Side-chain edits in a minibinder against a deazaflavin-dependent oxidoreductase

The target, a nitroreductase family protein from Actinomycetes: MFGSPLVGVVNRLFVGLLGAPVLGRFARRGLTRIRYVGRRSGRTVETPVGYRRAGDEIVINVLAPDKKVWWRNFTGDGGPITLLDVDGGRAGYAVAHRDARGRVEVRVRLG

The starting binder, 82 residues long: SEAEFDEISELLEDLIDAVQEVDERGVDEMTKEELRQLLREADRVERAILRAIQNRAARRSIARNFRPFKRVLESFIRAAAQ

Predicted complex (target, then binder):
Amino acid sequence: MFGSPLVGVVNRLFVGLLGAPVLGRFARRGLTRIRYVGRRSGRTVETPVGYRRAGDEIVINVLAPDKKVWWRNFTGDGGPITLLDVDGGRAGYAVAHRDARGRVEVRVRLG
Amino acid sequence: SEAEFDEISELLEDLIDAVQEVDERGVDEMTKEELRQLLREADRVERAILRAIQNRAARRSIARNFRPFKRVLESFIRAAAQ
């Protein structure tokens, strides 16, 4: 139920874009869906993000962070996360950091 | 370019957030104009991607990926009570 027709078709759109040559233009960047359990809702949430790989970590710069809710799930000590489209699906642990300029970066250590 | 990727990524995140909001409210609770706005958001993502891609076959593949989503939205717009 949790998959209204719109959610289903937008997920298929995202998967199709992963297979399109758009990613070949951006060699050091990728797109992935992240999956996590919301701290307050307890619900499983999925959302797409852009990322780059930095060693054993996946780094997500949160664009327009004041308009986004998802990264707040990983403030403080952070939390578990799944990267559905990285290496065929990888579990990790995400911590959000906000710098002095207000920019937000989420780093995911892959497990 | 990095700026092109950031634009695509931001617009795609916004689209998915909007779809999730529709899912939480229920598509039958949406007005035609709210659904048209979602279709315009999808068009913005598609155009941002097409600005980054020159290859003709790749551009056609992008359009093919967007078509099913837009068709579902159009059907909901036709069905919306107001």

The site on this oxidoreductase includes a hydrophobic helical stretch from L6 to L17, a region around V22, F26 and R29, and a strand bearing P48, with loop residues L63 and K68 nearby. The binder meets it with three helices. All structures and outcomes here are computed predictions, and none has been checked by experiment. Each trial edits the template, meaning the best design so far, and is compared with it.

What does E13Q do in binder helix 1, where E13 forms a salt bridge with target K68? The variant ranks far lower, and the prediction cannot place it reliably on the target. Losing the charge pair is a plausible cause in this background.

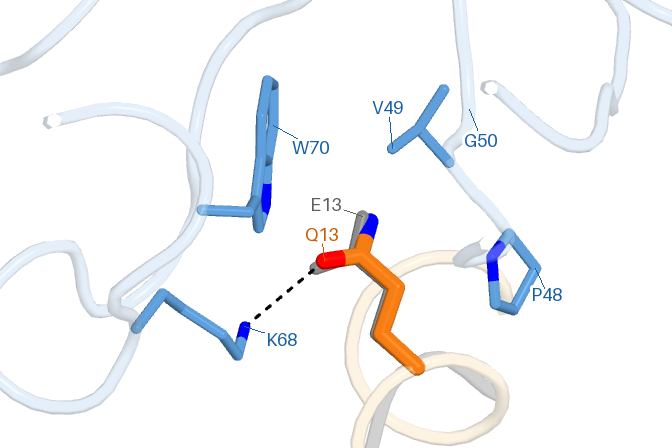
E13Q near target P48 and K68, with the old side chain gray, the new one orange and target residues blue. Dashes in these pictures mark polar contacts in a single prediction; the text goes by what most predictions agree on, which may be fewer bonds.

How does Q20Y fare, replacing a helix 1 glutamine that hydrogen-bonds to the backbone of target E46? It ranks about the same, so the template stays. The tyrosine lies against target V7 and hydrogen-bonds to N11, apparently an even trade.

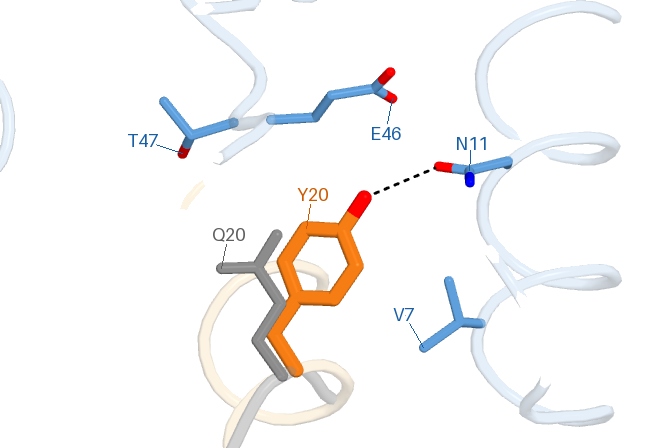
Q20Y beside target V7, N11 and E46.

Binder F76, in helix 3, rests against target P5 and L6. What follows from F76Y? It comes out ahead in the prediction and becomes the template. Y76 touches only L6, and binder F69 loses target L13, so the contacts do not explain the gain.

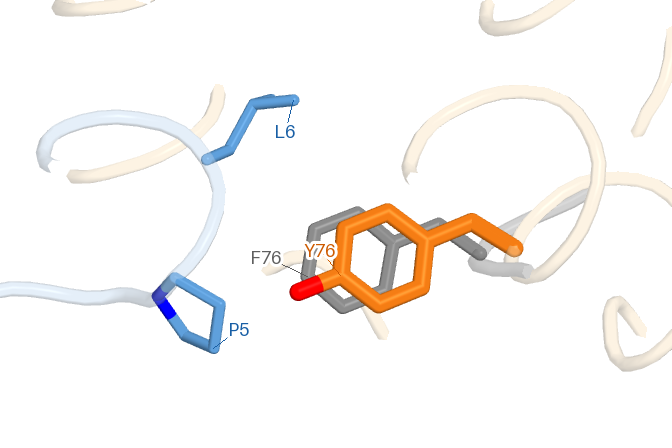
F76Y with target P5 and L6.

What about A52V in helix 2, where alanine touches target F26 and its backbone hydrogen-bonds to target R25? This ranks lower. The hydrogen bond survives, but binder positions 4, 8 and 52 all lose F26, and binder S9 loses its hydrogen bond to the backbone of target G50. Valine branches close to the backbone and may sit awkwardly in this helix.

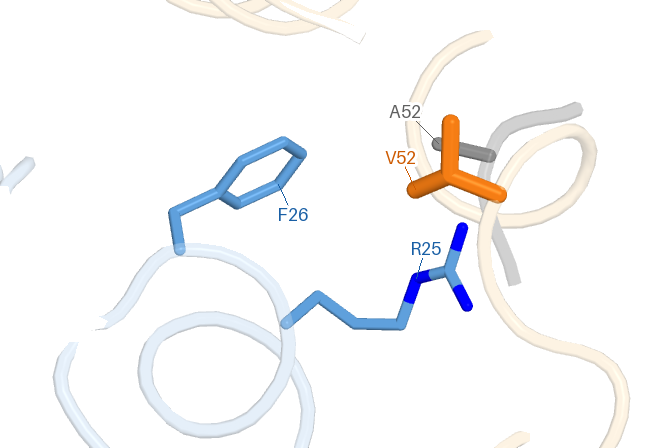
A52V next to target R25 and F26.

Binder I53, in a loop, touches target V22, while F66 in helix 3 meets target L13 and L17. Where does I53K+F66R rank? It falls far behind in the prediction, with no dependable placement. Both edits put charge against hydrophobic side chains, a likely cost, though their effects cannot be separated.

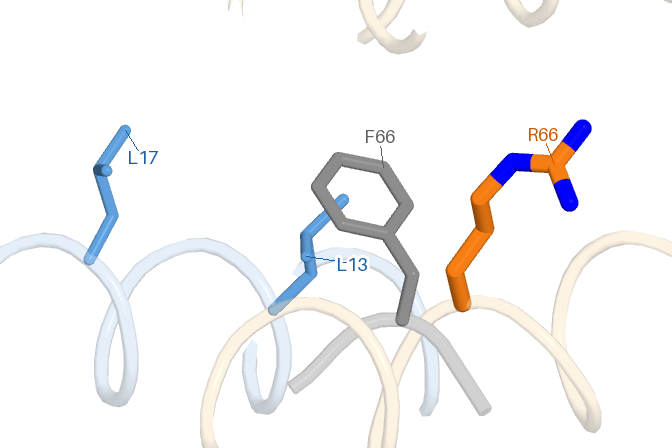
F66R with target L13 and L17.

Does Q54P matter, at a binder loop position with no consistent target contact? The ranking is essentially unchanged, and the edit is not kept. Proline finds no lasting partner either, while binder S9 loses its hydrogen bond to target G50. The loop seems to tolerate a stiffer residue.

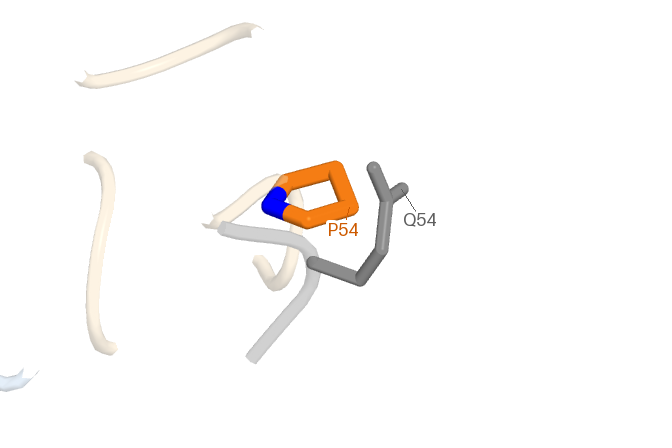
Q54P, with no target residue close enough to be drawn.

Binder F5, in helix 1, nestles among target F26, R29, G30, L31 and G50, and V72 in helix 3 touches target V9. What happens with F5L+V72K? The pair ranks far lower, and no trustworthy bound arrangement emerges. Leucine may underfill the ring's space, lysine may suit its nonpolar neighbor poorly, or both.

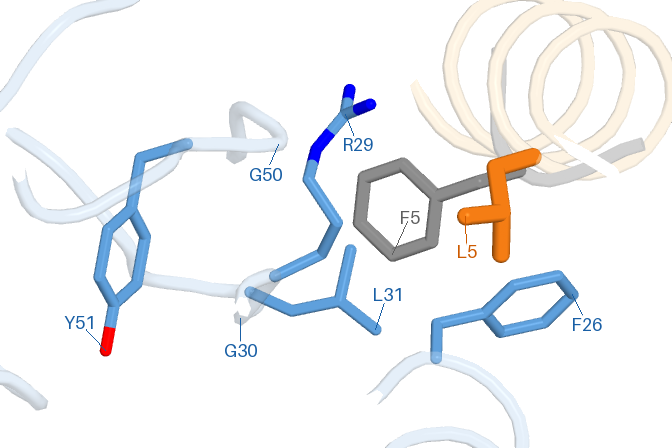
F5L, laid onto the earlier design's pose, among target F26, R29, L31 and G50.

In helix 1, S9 hydrogen-bonds to the backbone of target G50, and E13 touches target P48 and pairs with K68. How does S9T+E13Q compare? It ranks higher, and both edits enter the template. T9 contacts target L31, V49 and L63, while Q13 hydrogen-bonds to K68 and the P48 backbone. Since E13Q alone ranks far lower on the starting design, threonine's extra methyl may seat the helix so that glutamine becomes useful, but S9T is not tried alone.

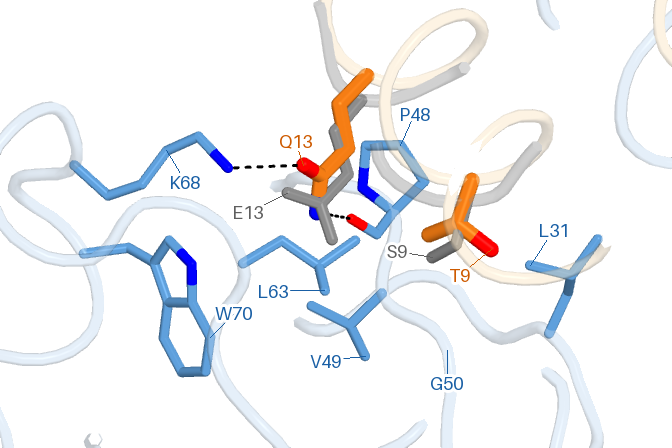
S9T+E13Q with target L31, P48, V49, L63 and K68.

What comes of Q13E+A52Q, given binder Q13's hydrogen bonds to target P48 and K68, and A52's contact with target F26? The variant comes out behind in the prediction. E13 regains the salt bridge but loses the backbone bond, and Q52 still touches F26. Glutamate cannot donate that hydrogen bond, which may matter, although A52Q could also contribute.

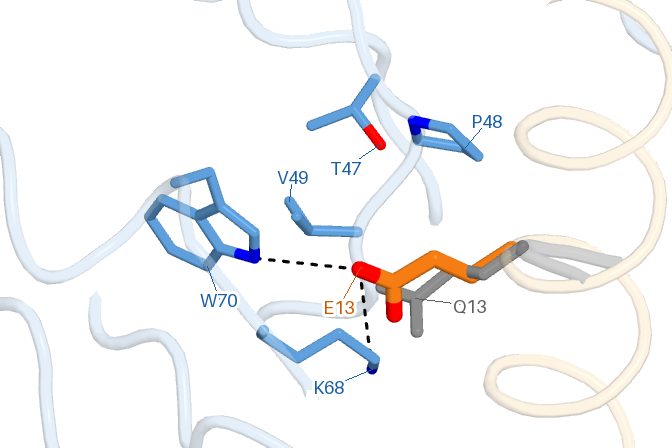
Q13E near target P48, V49 and K68.

How does A52F fare, putting a ring where binder A52 meets target F26? It ranks level with the template and is not carried forward. F52 reaches target V22, R25 and F26 to no clear benefit. Bulk is tolerated, suggesting that valine's trouble lies in its shape.

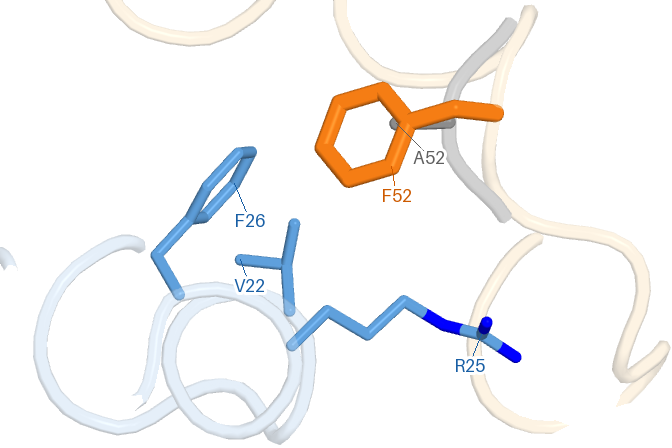
A52F beside target V22, R25 and F26.

Binder E10, in helix 1, touches target L63 and forms a salt bridge with K68, while binder F66 lies on target L13 and L17. What does E10W+F66M do? It ranks far lower. W10 spreads over target L63, A64, K67 and K68, but the salt bridge disappears, as does binder Q13's bond to K68. Binder T9 loses target V49 and L63, and M66 keeps only L13. Tryptophan may displace its neighbors, and methionine may cover too little.

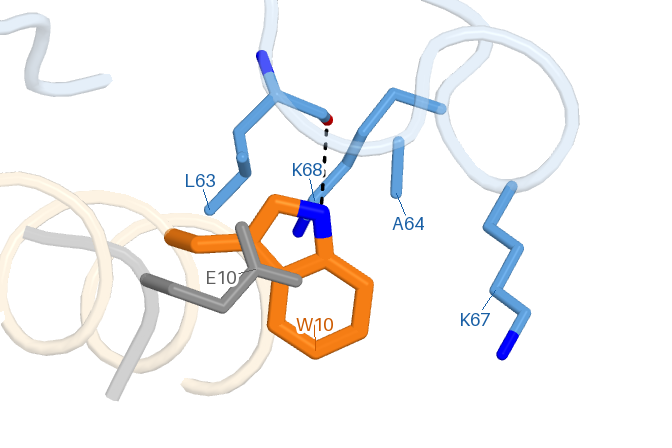
E10W with target L63, A64, K67 and K68.

What is the effect of I16L, at a helix 1 position touching target P48? Leucine comes out ahead in the prediction and joins the template. It reaches target V10 and R33 as well as P48, though binder T9 loses target L63. Branching farther from the backbone probably fits the gap between the target's helix and strands better.

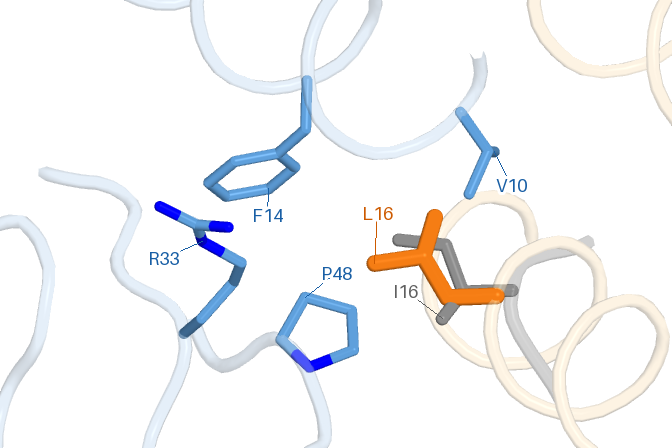
I16L among target V10, F14, R33 and P48.

Binder F5 now contacts target F26, R29, L31 and G50, and A52 touches target F26 and makes a backbone hydrogen bond to R25. Where does F5L+A52Q land? It finishes far behind in the prediction. L5 retains only F26, Q52 just grazes target V22, and binder E4 and I8 lose F26. The shrunken contact suggests that the ring matters, though neither edit is isolated.

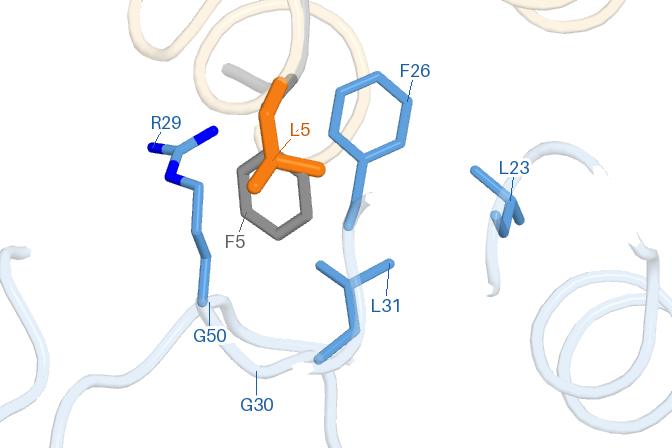
F5L with target F26, R29, L31 and G50.

What happens with Q13E+A58S, where binder Q13 bonds to target P48 and K68, and A58 in helix 3 touches target P21? The variant ranks far lower and cannot be positioned with confidence. Losing glutamine's hydrogen-bond donor or setting a hydroxyl against proline could each be responsible.

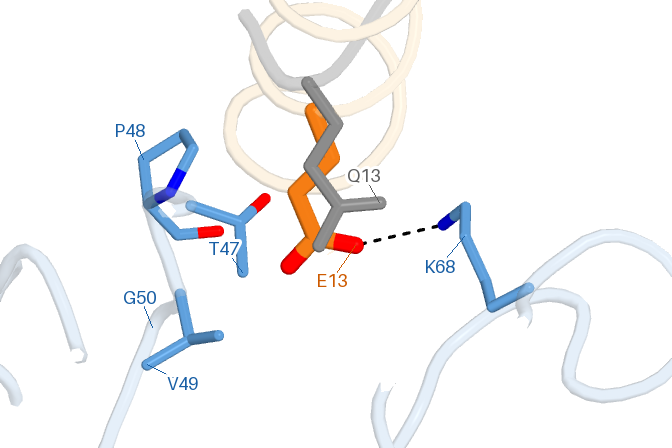
Q13E beside target P48, G50 and K68.

Neither Q20 nor Q54 of the binder holds a consistent target contact in the current template. How does Q20Y+Q54P compare? It ranks higher and becomes the template. Y20 lies against target V7, N11 and E46, hydrogen-bonding to N11, while P54 meets target R25 and binder V72 gains target P5 and L6. Each edit alone is neutral on an earlier template, so the benefit may depend on their pairing or on the intervening changes.

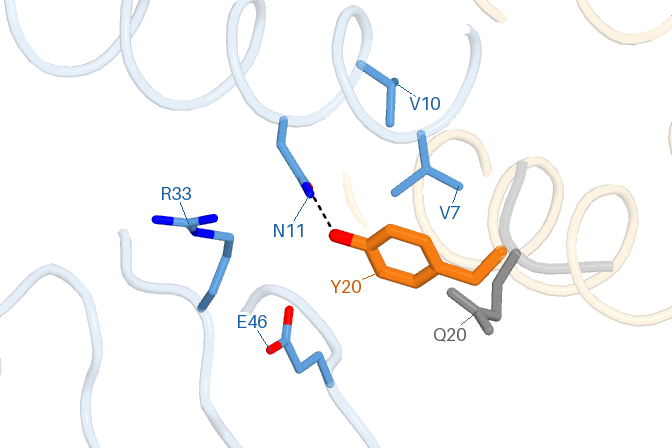
Q20Y with target V7, N11 and E46.

Binder L16 sits against target V10, F14 and P48, and L73 in helix 3 touches target L6. What does L16M+L73Y bring? It comes out far behind in the prediction. M16 exchanges V10 for target R33, Y73 stays on L6, and binder L12 loses target F14. Binder D23 also loses its bond to the backbone of target S4. Either longer side chain might shift the helices.

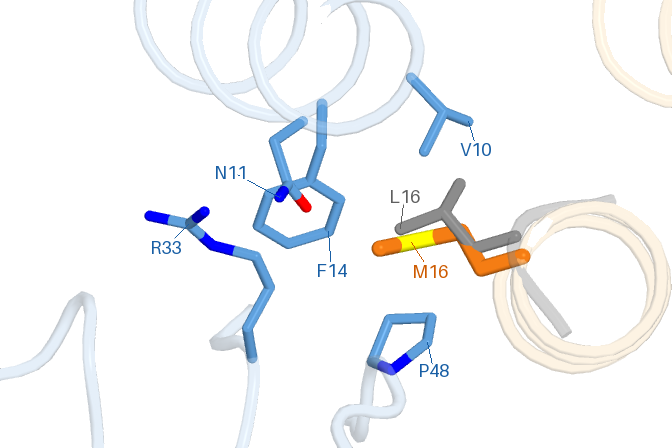
L16M among target V10, F14, R33 and P48.

What does E2A change, where E2 at the start of binder helix 1 forms a salt bridge with target R29? The ranking holds about steady, and the template keeps E2. Alanine only brushes R29. The bridge seems dispensable, perhaps because binder D6 also pairs with that arginine.

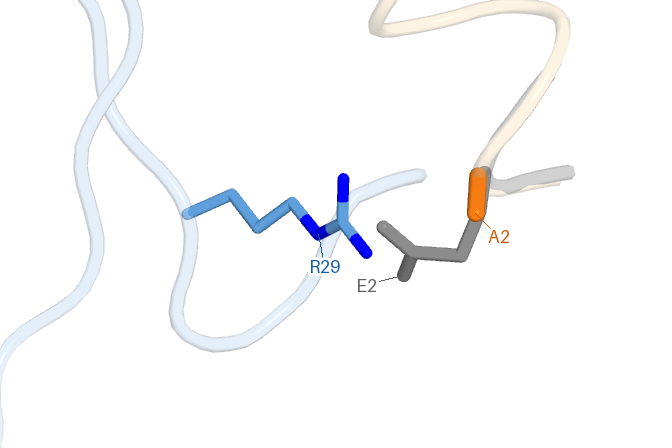
E2A next to target R29.

The best design overall carries S9T+E13Q+I16L+Q20Y+Q54P+F76Y and ranks far higher than the start, with a confidently predicted interface: SEAEFDEITELLQDLLDAVYEVDERGVDEMTKEELRQLLREADRVERAILRAIPNRAARRSIARNFRPFKRVLESYIRAAAQ

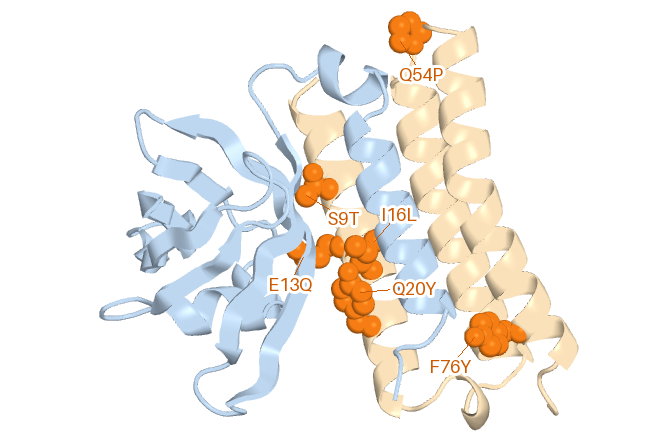
The whole final complex, with the target pale blue, the binder pale orange and side chains that differ from the start as orange spheres.

Against this target, the predictions favor broad hydrophobic coverage edged with specific polar contacts. In binder helix 1, that means an aromatic F5 between target F26 and G50, a compact T9 against target L31 and V49, and L16 spanning target V10, F14 and P48. Alongside T9, they favor glutamine at 13, bonding to target K68 and the P48 backbone, with binder E10 supplying the negative charge for K68. Binder Y20 and P54 are favored together in this setting.

In helix 3, binder F66, F69, V72 and L73 cover the target's hydrophobic helix, and tyrosine is preferred to phenylalanine at 76. Alanine suffices at binder positions 2 and 52. The predictions disfavor valine at 52 and, on the evidence of paired edits only, a smaller residue at 5, tryptophan at 10, methionine at 16 or 66, glutamine at 52, serine at 58, tyrosine at 73, and positive charge at 53, 66 or 72. Extra contacts from a larger side chain appear to offer little when its neighbors lose theirs.